# Designing a minibinder for a STAS domain-containing protein

This site on a STAS domain-containing protein from a Planctomycetota bacterium mixes oily side chains with charged ones, spread over helices and loops. The chemical problem is to cover the nonpolar surface without leaving polar groups cut off from both water and a partner.

Target: MSESSYFVARLGQTVFVRSVGLANMKNAPMLDSFLREAVGQGASLVCVDLSACSGMDSTFMGLLVGFSQELVRTRGQLVVVNPTTQNLRLLDMLGVSAVLPVIAQVEPAALEFVVIPGNPSVSPAQRMDIVRRAHQHLIGLNAENEAKFSAFLQALEGDLAKRRAHQQG

Starting binder, 72 residues: MPFDALEELIDSNDEFDFVMRRLLRLADRFYRAGDWERADNALDLMYDFARFSDENSEELVRFIRRLKRRIR

Structure prediction before any mutation:
């Protein structure tokens, strides 16, 4: 059984991420946690290498859109490098490649990469919120995504609202 | 109902299964209301999550694909 993981390295204000295997809702919290910390510590360029990525879902792609938009606000950038043909088709299908740079055939940096340790312990509500935010970012890209995801987003928002009301009541 | 049979293929033990069951309920609701486009959109999303999941079952993915054909 192959394992999916994220390998990371840092050089100055640049963060490098290699996605190995599947990039999906299950492992999205690992990447979300790491990138939030890195951006909070001043990372201005995030380079996401998809050369070993065998598949990605809308949660992962929405996460990339969200961090790209955040970095642009602080004059930074998220770039995708070395996508496979399948990766490109998936990114194009959701309009992601129209809103962030995609660069083919970039030689890997001679850096010491480490694996993001473990899957962070996240509650069901925290995971649903990651999924919700990712799809909210995708809906913002174009009308086709809005039509595709709006009912799902509304359902997730309702579920999260019920959890908050139950916790406070 | 074909949606009931699909639900039996979803493992109910984690957040992936919760999202899948939510999407299944949306697809079923739209189908019963005659909203074939929204039902198909929900099934498309289920298919995409399933085929890019470490925990997907080939049987689940094939059943989703067959169900989408029947709605059209």
């Amino acid at each position: 059984m192959s394992e999916s993981s994220y390998f990371v390295a840092r050089l100055g204000q640049t963060v490098f991420v290699r996605s190995v295997g599947l990039a999906n809702m299950k492992n999205a919290p690992m990447l979300d946690s790491f990138l939030r910390e890195a951006v909070g510590q001043g990372a201005s360029l995030v380079c996401v290498d998809l050369s070993a990525c065998s598949g990605m879902d809308s949660t992962f792609m929405g996460l990339l859109v969200g961090f790209s938009q955040e970095l642009v606000r602080t004059r930074g950038q998220l770039v995708v490098v070395n996508p496979t043909t399948q990766n490109l088709r998936l990114l194009d299908m959701l309009g992601v490649s129209a809103v962030l740079p995609v660069i083919a055939q970039v030689e890997p940096a001679a850096l010491e990469f480490v694996v993001i340790p473990g899957n962070p312990s996240v509650s069901p509500a925290q995971r649903m919120d990651i999924v919700r935010r990712a799809h909210q970012h995708l809906i913002g890209l174009n009308a086709e995504n809005e039509a595709k995801f709006s009912a799902f987003l509304q359902a997730l928002e309702g579920d999260l609202a019920k959890r908050r009301a139950h916790q406070q009541g | 109902m074909p949606f009931d049979a699909l639900e039996e293929l979803i493992d109910s033990n984690d957040e992936f299964d919760f999202v899948m069951r939510r999407l299944l309920r949306l697809a079923d609701r739209f189908y019963r209301a005659g909203d074939w486009e929204r039902a198909d959109n929900a099934l498309d999303l289920m298919y995409d999550f399933a085929r890019f999941s470490d925990e997907n079952s080939e049987e689940l993915v094939r059943f989703i694909r067959r169900l989408k054909r029947r709605i059209r």

All structures and outcomes here are computed predictions, unverified by experiment. Each round edits the current lead, the best design so far. Residues belong to the binder unless marked as the target's.

## The aromatic residues and their neighbours

Round 1. Are F30→Y and F52→L together likely to harm binding?

Result: Yes, likely harmful. Y30 keeps the contact with target A151. L52 keeps the backbone hydrogen bond to target N24 but loses the ring's contacts with target M56 and L90. That thinner packing may be the cause, though neither edit is tested alone.

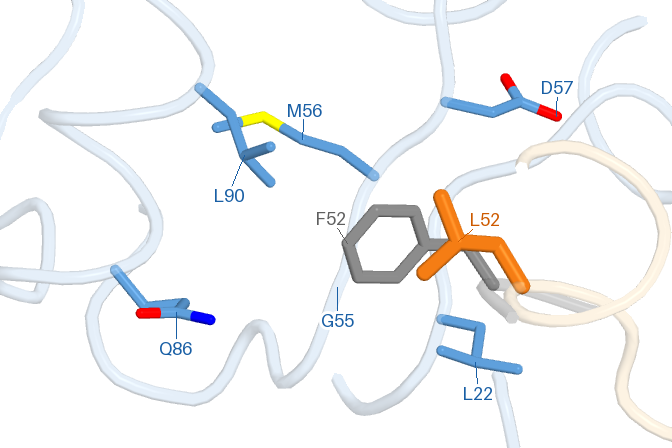
F52→L near target M56 and L90, with the old side chain gray, the new one orange and target residues blue. In every panel, a dashed line is a polar contact in that particular model; the text follows the consensus of the predictions, so the two can differ.

Round 2. Does E15→Q with F52→I help or hurt?

Result: It hurts predicted binding badly. In the current lead, E15 rests against target P124 and R127, and F52 against target G55, M56, D57 and L90. The variant cannot be placed reliably, so its contacts offer no explanation.

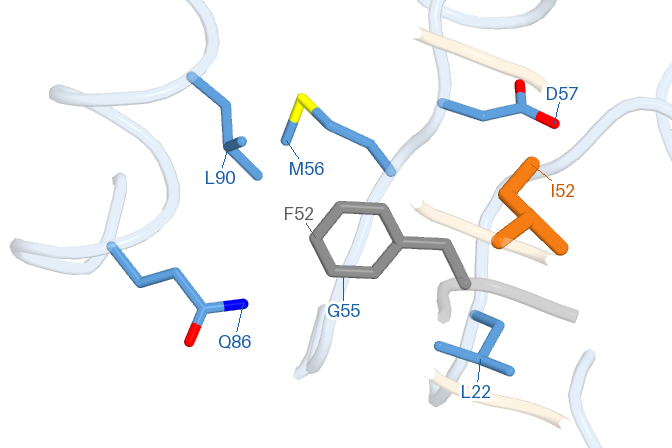
F52→I near target G55, M56 and L90, with the variant laid onto the earlier pose.

Round 3. I only have budget for variants that improve binding. Does N41→R with F49→V qualify?

Result: It doesn't; predicted binding falls sharply. N41 ordinarily hydrogen-bonds to the backbone of target A147, while F49 nestles among target M25, D57, H135 and F152. Valine is plausibly too small to replace that ring, but the variant's position is uncertain and either edit could be responsible.

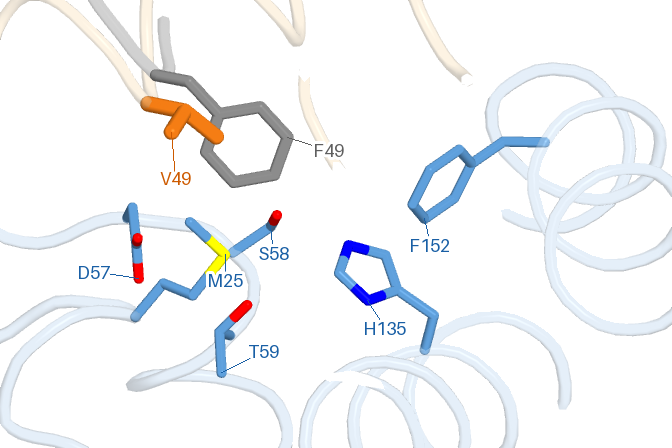
F49→V among target M25, D57, H135 and F152.

## Along the binder's second helix

Round 4. Would ordering L23→K with F30→P give me a better binder than I have now?

Result: No, a far worse one is predicted. L23 normally touches target F152, and F30 target A151; the variant has no trustworthy bound arrangement. Lysine brings charge to an oily contact and proline tends to break helices, so both are suspects.

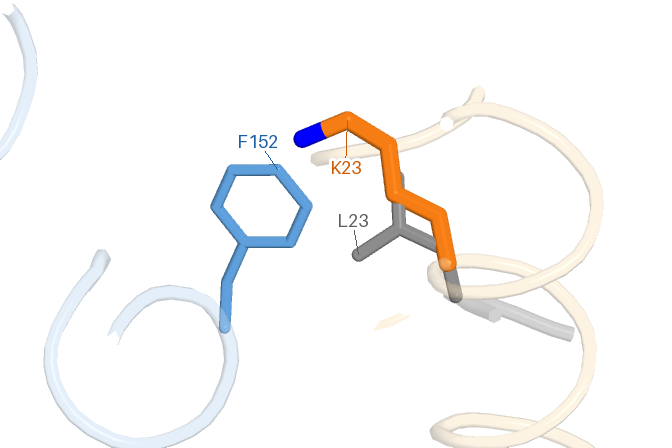
L23→K beside target F152.

Round 5. Is E15→Q with L26→A likely to be harmful?

Result: Yes, likely very harmful. Residue 15 moves from target P124 and R127 to target K26, and A26 loses leucine's light touch on target A151, F152 and A155. Contacts shift elsewhere too, suggesting that the helix sits differently.

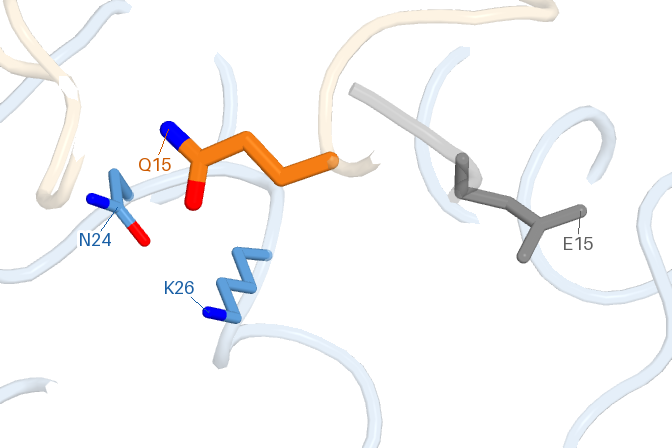
E15→Q near target N24 and K26, with the old binder laid onto the new pose.

Round 6. Does E15→Q with E55→V help or hurt?

Result: Neither, by prediction. Q15 again leaves its former partners and only grazes target K26, while V55, in a loop, gives up the salt bridge to that lysine. Since E15→Q is tolerated here, suspicion falls on F52→I and L26→A in the earlier pairs. The starting design remains the current lead.

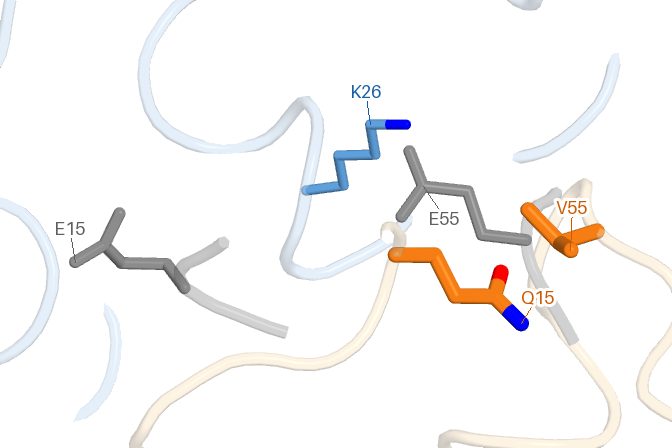
E15→Q and E55→V near target K26, with the old binder laid onto the new pose.

## Along the binder's third helix

Round 7. My budget covers only improvements. Does A42→N with D48→M qualify?

Result: It qualifies; predicted binding goes up, and both edits carry forward. Residue 42 has no lasting target contact before or after. D48 has none either, but M48 reaches target D57 and S58. Added packing and one less negative charge near target D57 may explain the gain, although the edits are not separated.

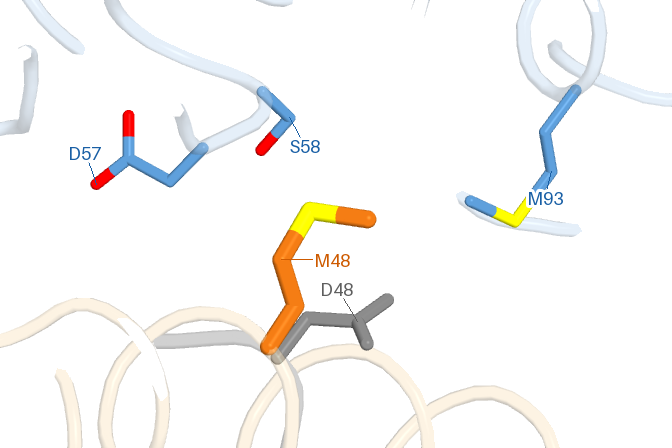
D48→M near target D57, S58 and M93.

Round 8. Would ordering N41→D give me a better binder?

Result: Yes, a better binder is expected, and it becomes the current lead. Asparagine already lies against target K148; the similarly sized aspartate stays there and adds a salt bridge, a plausible source of the gain. L26 also settles against target F152, and R38 hydrogen-bonds to the backbone of target A147.

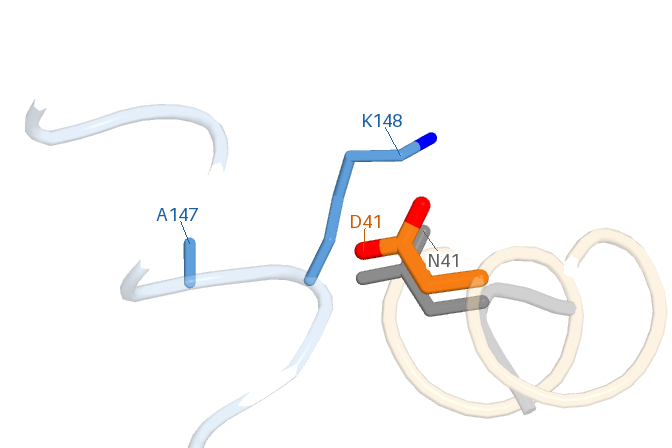
N41→D beside target A147 and K148.

Round 9. Is F52→Y likely to harm binding?

Result: No, likely neutral, and F52 stays. Both rings touch target L22, G55, M56 and L90, and the backbone hydrogen bond to target N24 persists. Alongside the leucine and isoleucine variants, this suggests that a broad, flat ring suits the surface.

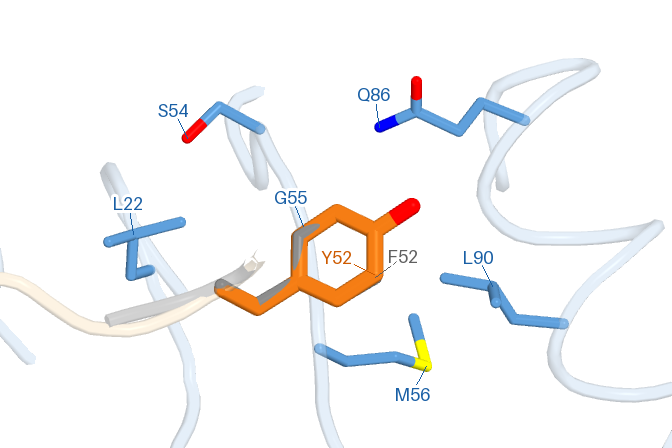
F52→Y among target L22, G55, M56 and L90.

## The central patch and its rim

Round 10. Does V19→L help or hurt?

Result: Neither; modelled binding is about the same, so V19 stays. At this second-helix position, leucine keeps valine's contacts with target M25 and F152 and trades target M128 for V131. Either nonpolar side chain appears adequate.

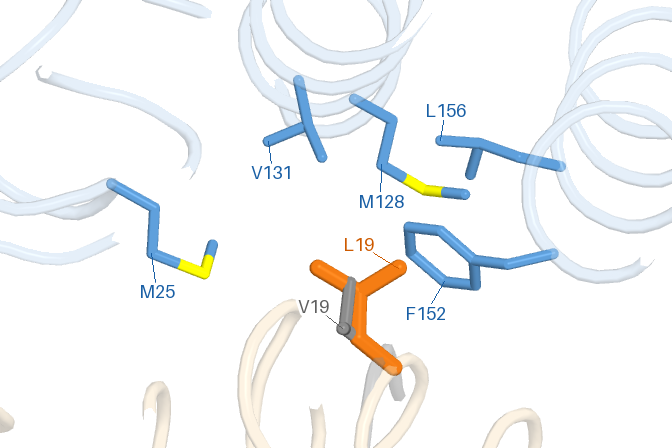
V19→L among target M25, M128, V131 and F152.

Round 11. I can pay only for better binding. Does D41→Y with S53→D qualify?

Result: It qualifies; computed binding rises, and both edits join the current lead. Y41 gives up the salt bridge to target K148 but lies against target A147 and K148. In the loop, S53 only brushes target L22 and N24, whereas D53 forms a salt bridge with target K26, which F16 now touches too. These gains apparently outweigh losing the old bridge and R38's hydrogen bond, but neither edit can take sole credit.

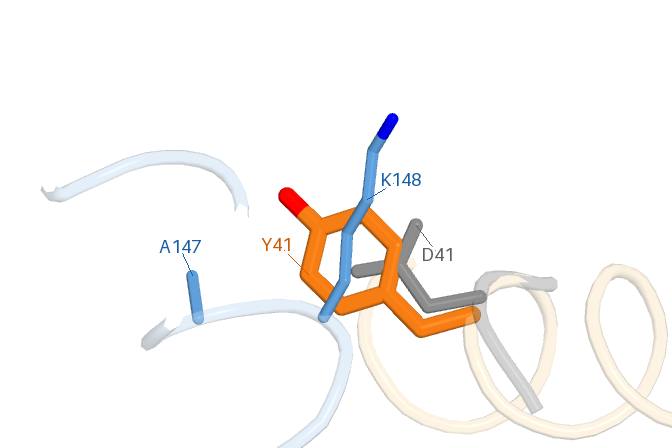
D41→Y beside target A147 and K148.

Round 12. Would ordering R22→I with L23→A improve on the binder I have?

Result: No, a worse binder is predicted. On the second helix, I22 gains contact with target F152 and L156 but loses arginine's salt bridge to target D159, which R25 takes up. A23 scarcely reaches target F152, leucine's packing partner. Either loss could matter.

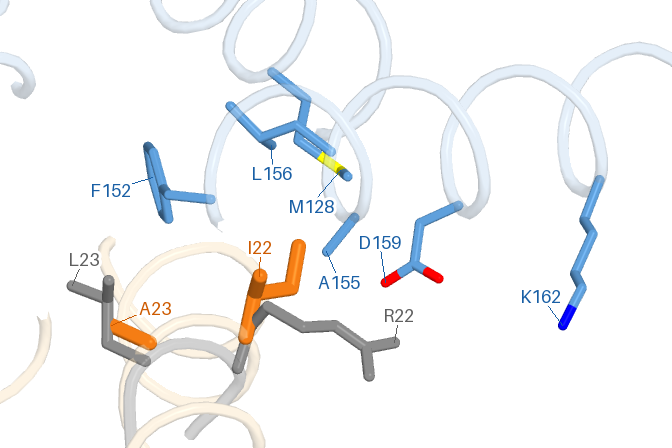
R22→I and L23→A near target F152, L156 and D159.

Round 13. Is D44→A with F52→Y likely to be harmful?

Result: No, likely neutral, and neither edit is kept. Residue 44, on the third helix, has no stable target partner in either form. Y52 keeps most of the ring's packing and hydrogen-bonds to target Q86, but R51 loses its own bond to that residue, so the exchange may cancel out.

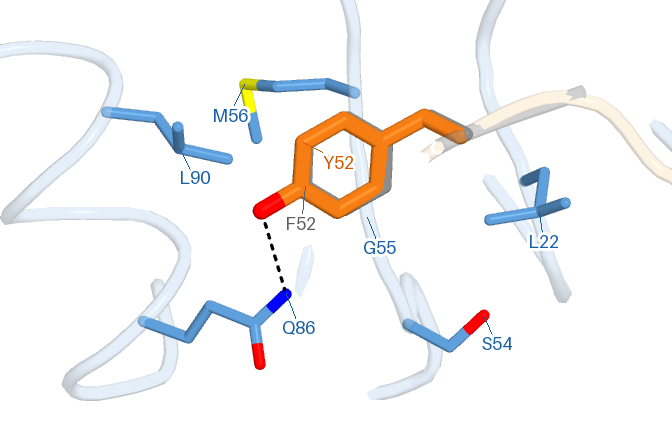
F52→Y near target M56, Q86 and L90.

Round 14. Does L23→A alone help or hurt?

Result: It hurts predicted binding, so L23 stays. Alanine again leaves only a faint contact with target F152, and more distant contacts loosen, including M48 with target M61. Together with the lysine variant, this suggests a need for nonpolar bulk here.

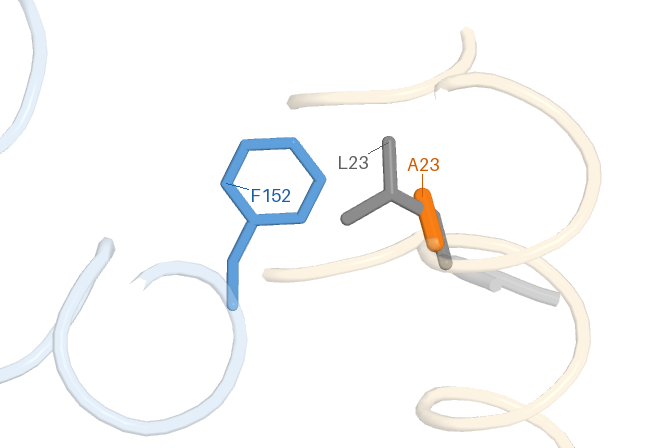
L23→A beside target F152.

Round 15. With money only for improvements, does F18→Q qualify?

Result: It doesn't; predicted binding is flat, and F18 stays. This second-helix ring lies against target M128 and D159, whereas glutamine hydrogen-bonds to target R163. The polar contact may offset the lost packing.

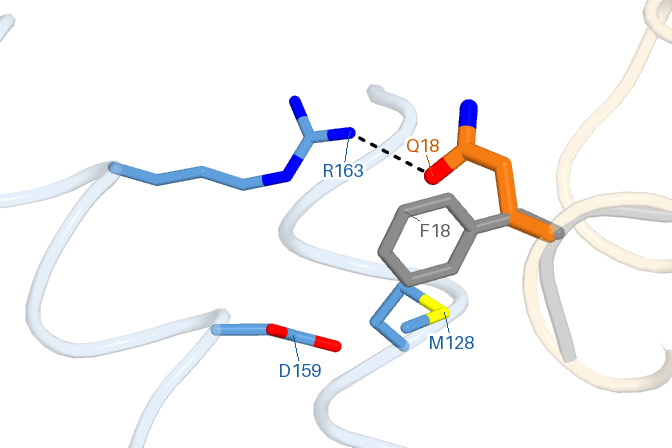
F18→Q near target M128, D159 and R163.

## The whole interface

The best design comes from round 11. It carries N41→Y, A42→N, D48→M and S53→D, has a confidently modelled interface, and is predicted to bind far better than the starting design.

Final binder: MPFDALEELIDSNDEFDFVMRRLLRLADRFYRAGDWERADYNLDLMYMFARFDDENSEELVRFIRRLKRRIR

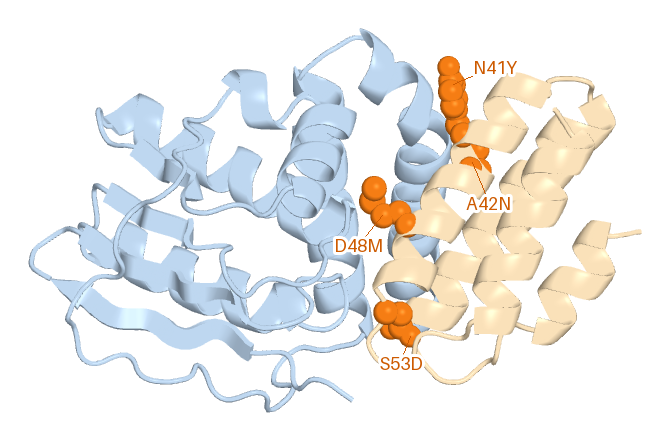
The final complex, with the target pale blue, the binder pale orange and side chains that differ from the start as orange spheres.

What does this target want from a binder? The predictions favor a nonpolar core around target F152, supplied by V19, L23, L26, L45 and F49, with the clearest evidence for leucine at 23. They also favor phenylalanine or tyrosine at 52, against target M56 and L90.

Around that core, they favor aspartate at 41 beside target K148 and, better still, tyrosine there combined with aspartate at 53 facing target K26. Methionine at 48 is favored in company with asparagine at 42. Position 18 tolerates glutamine, and 19 tolerates leucine.

The predictions argue against shrinking L23. On the weaker evidence of paired edits, they also discourage shrinking L26, replacing the rings at 49 or 52 with branched aliphatic side chains, burying a charge at 23, and putting proline in the second helix.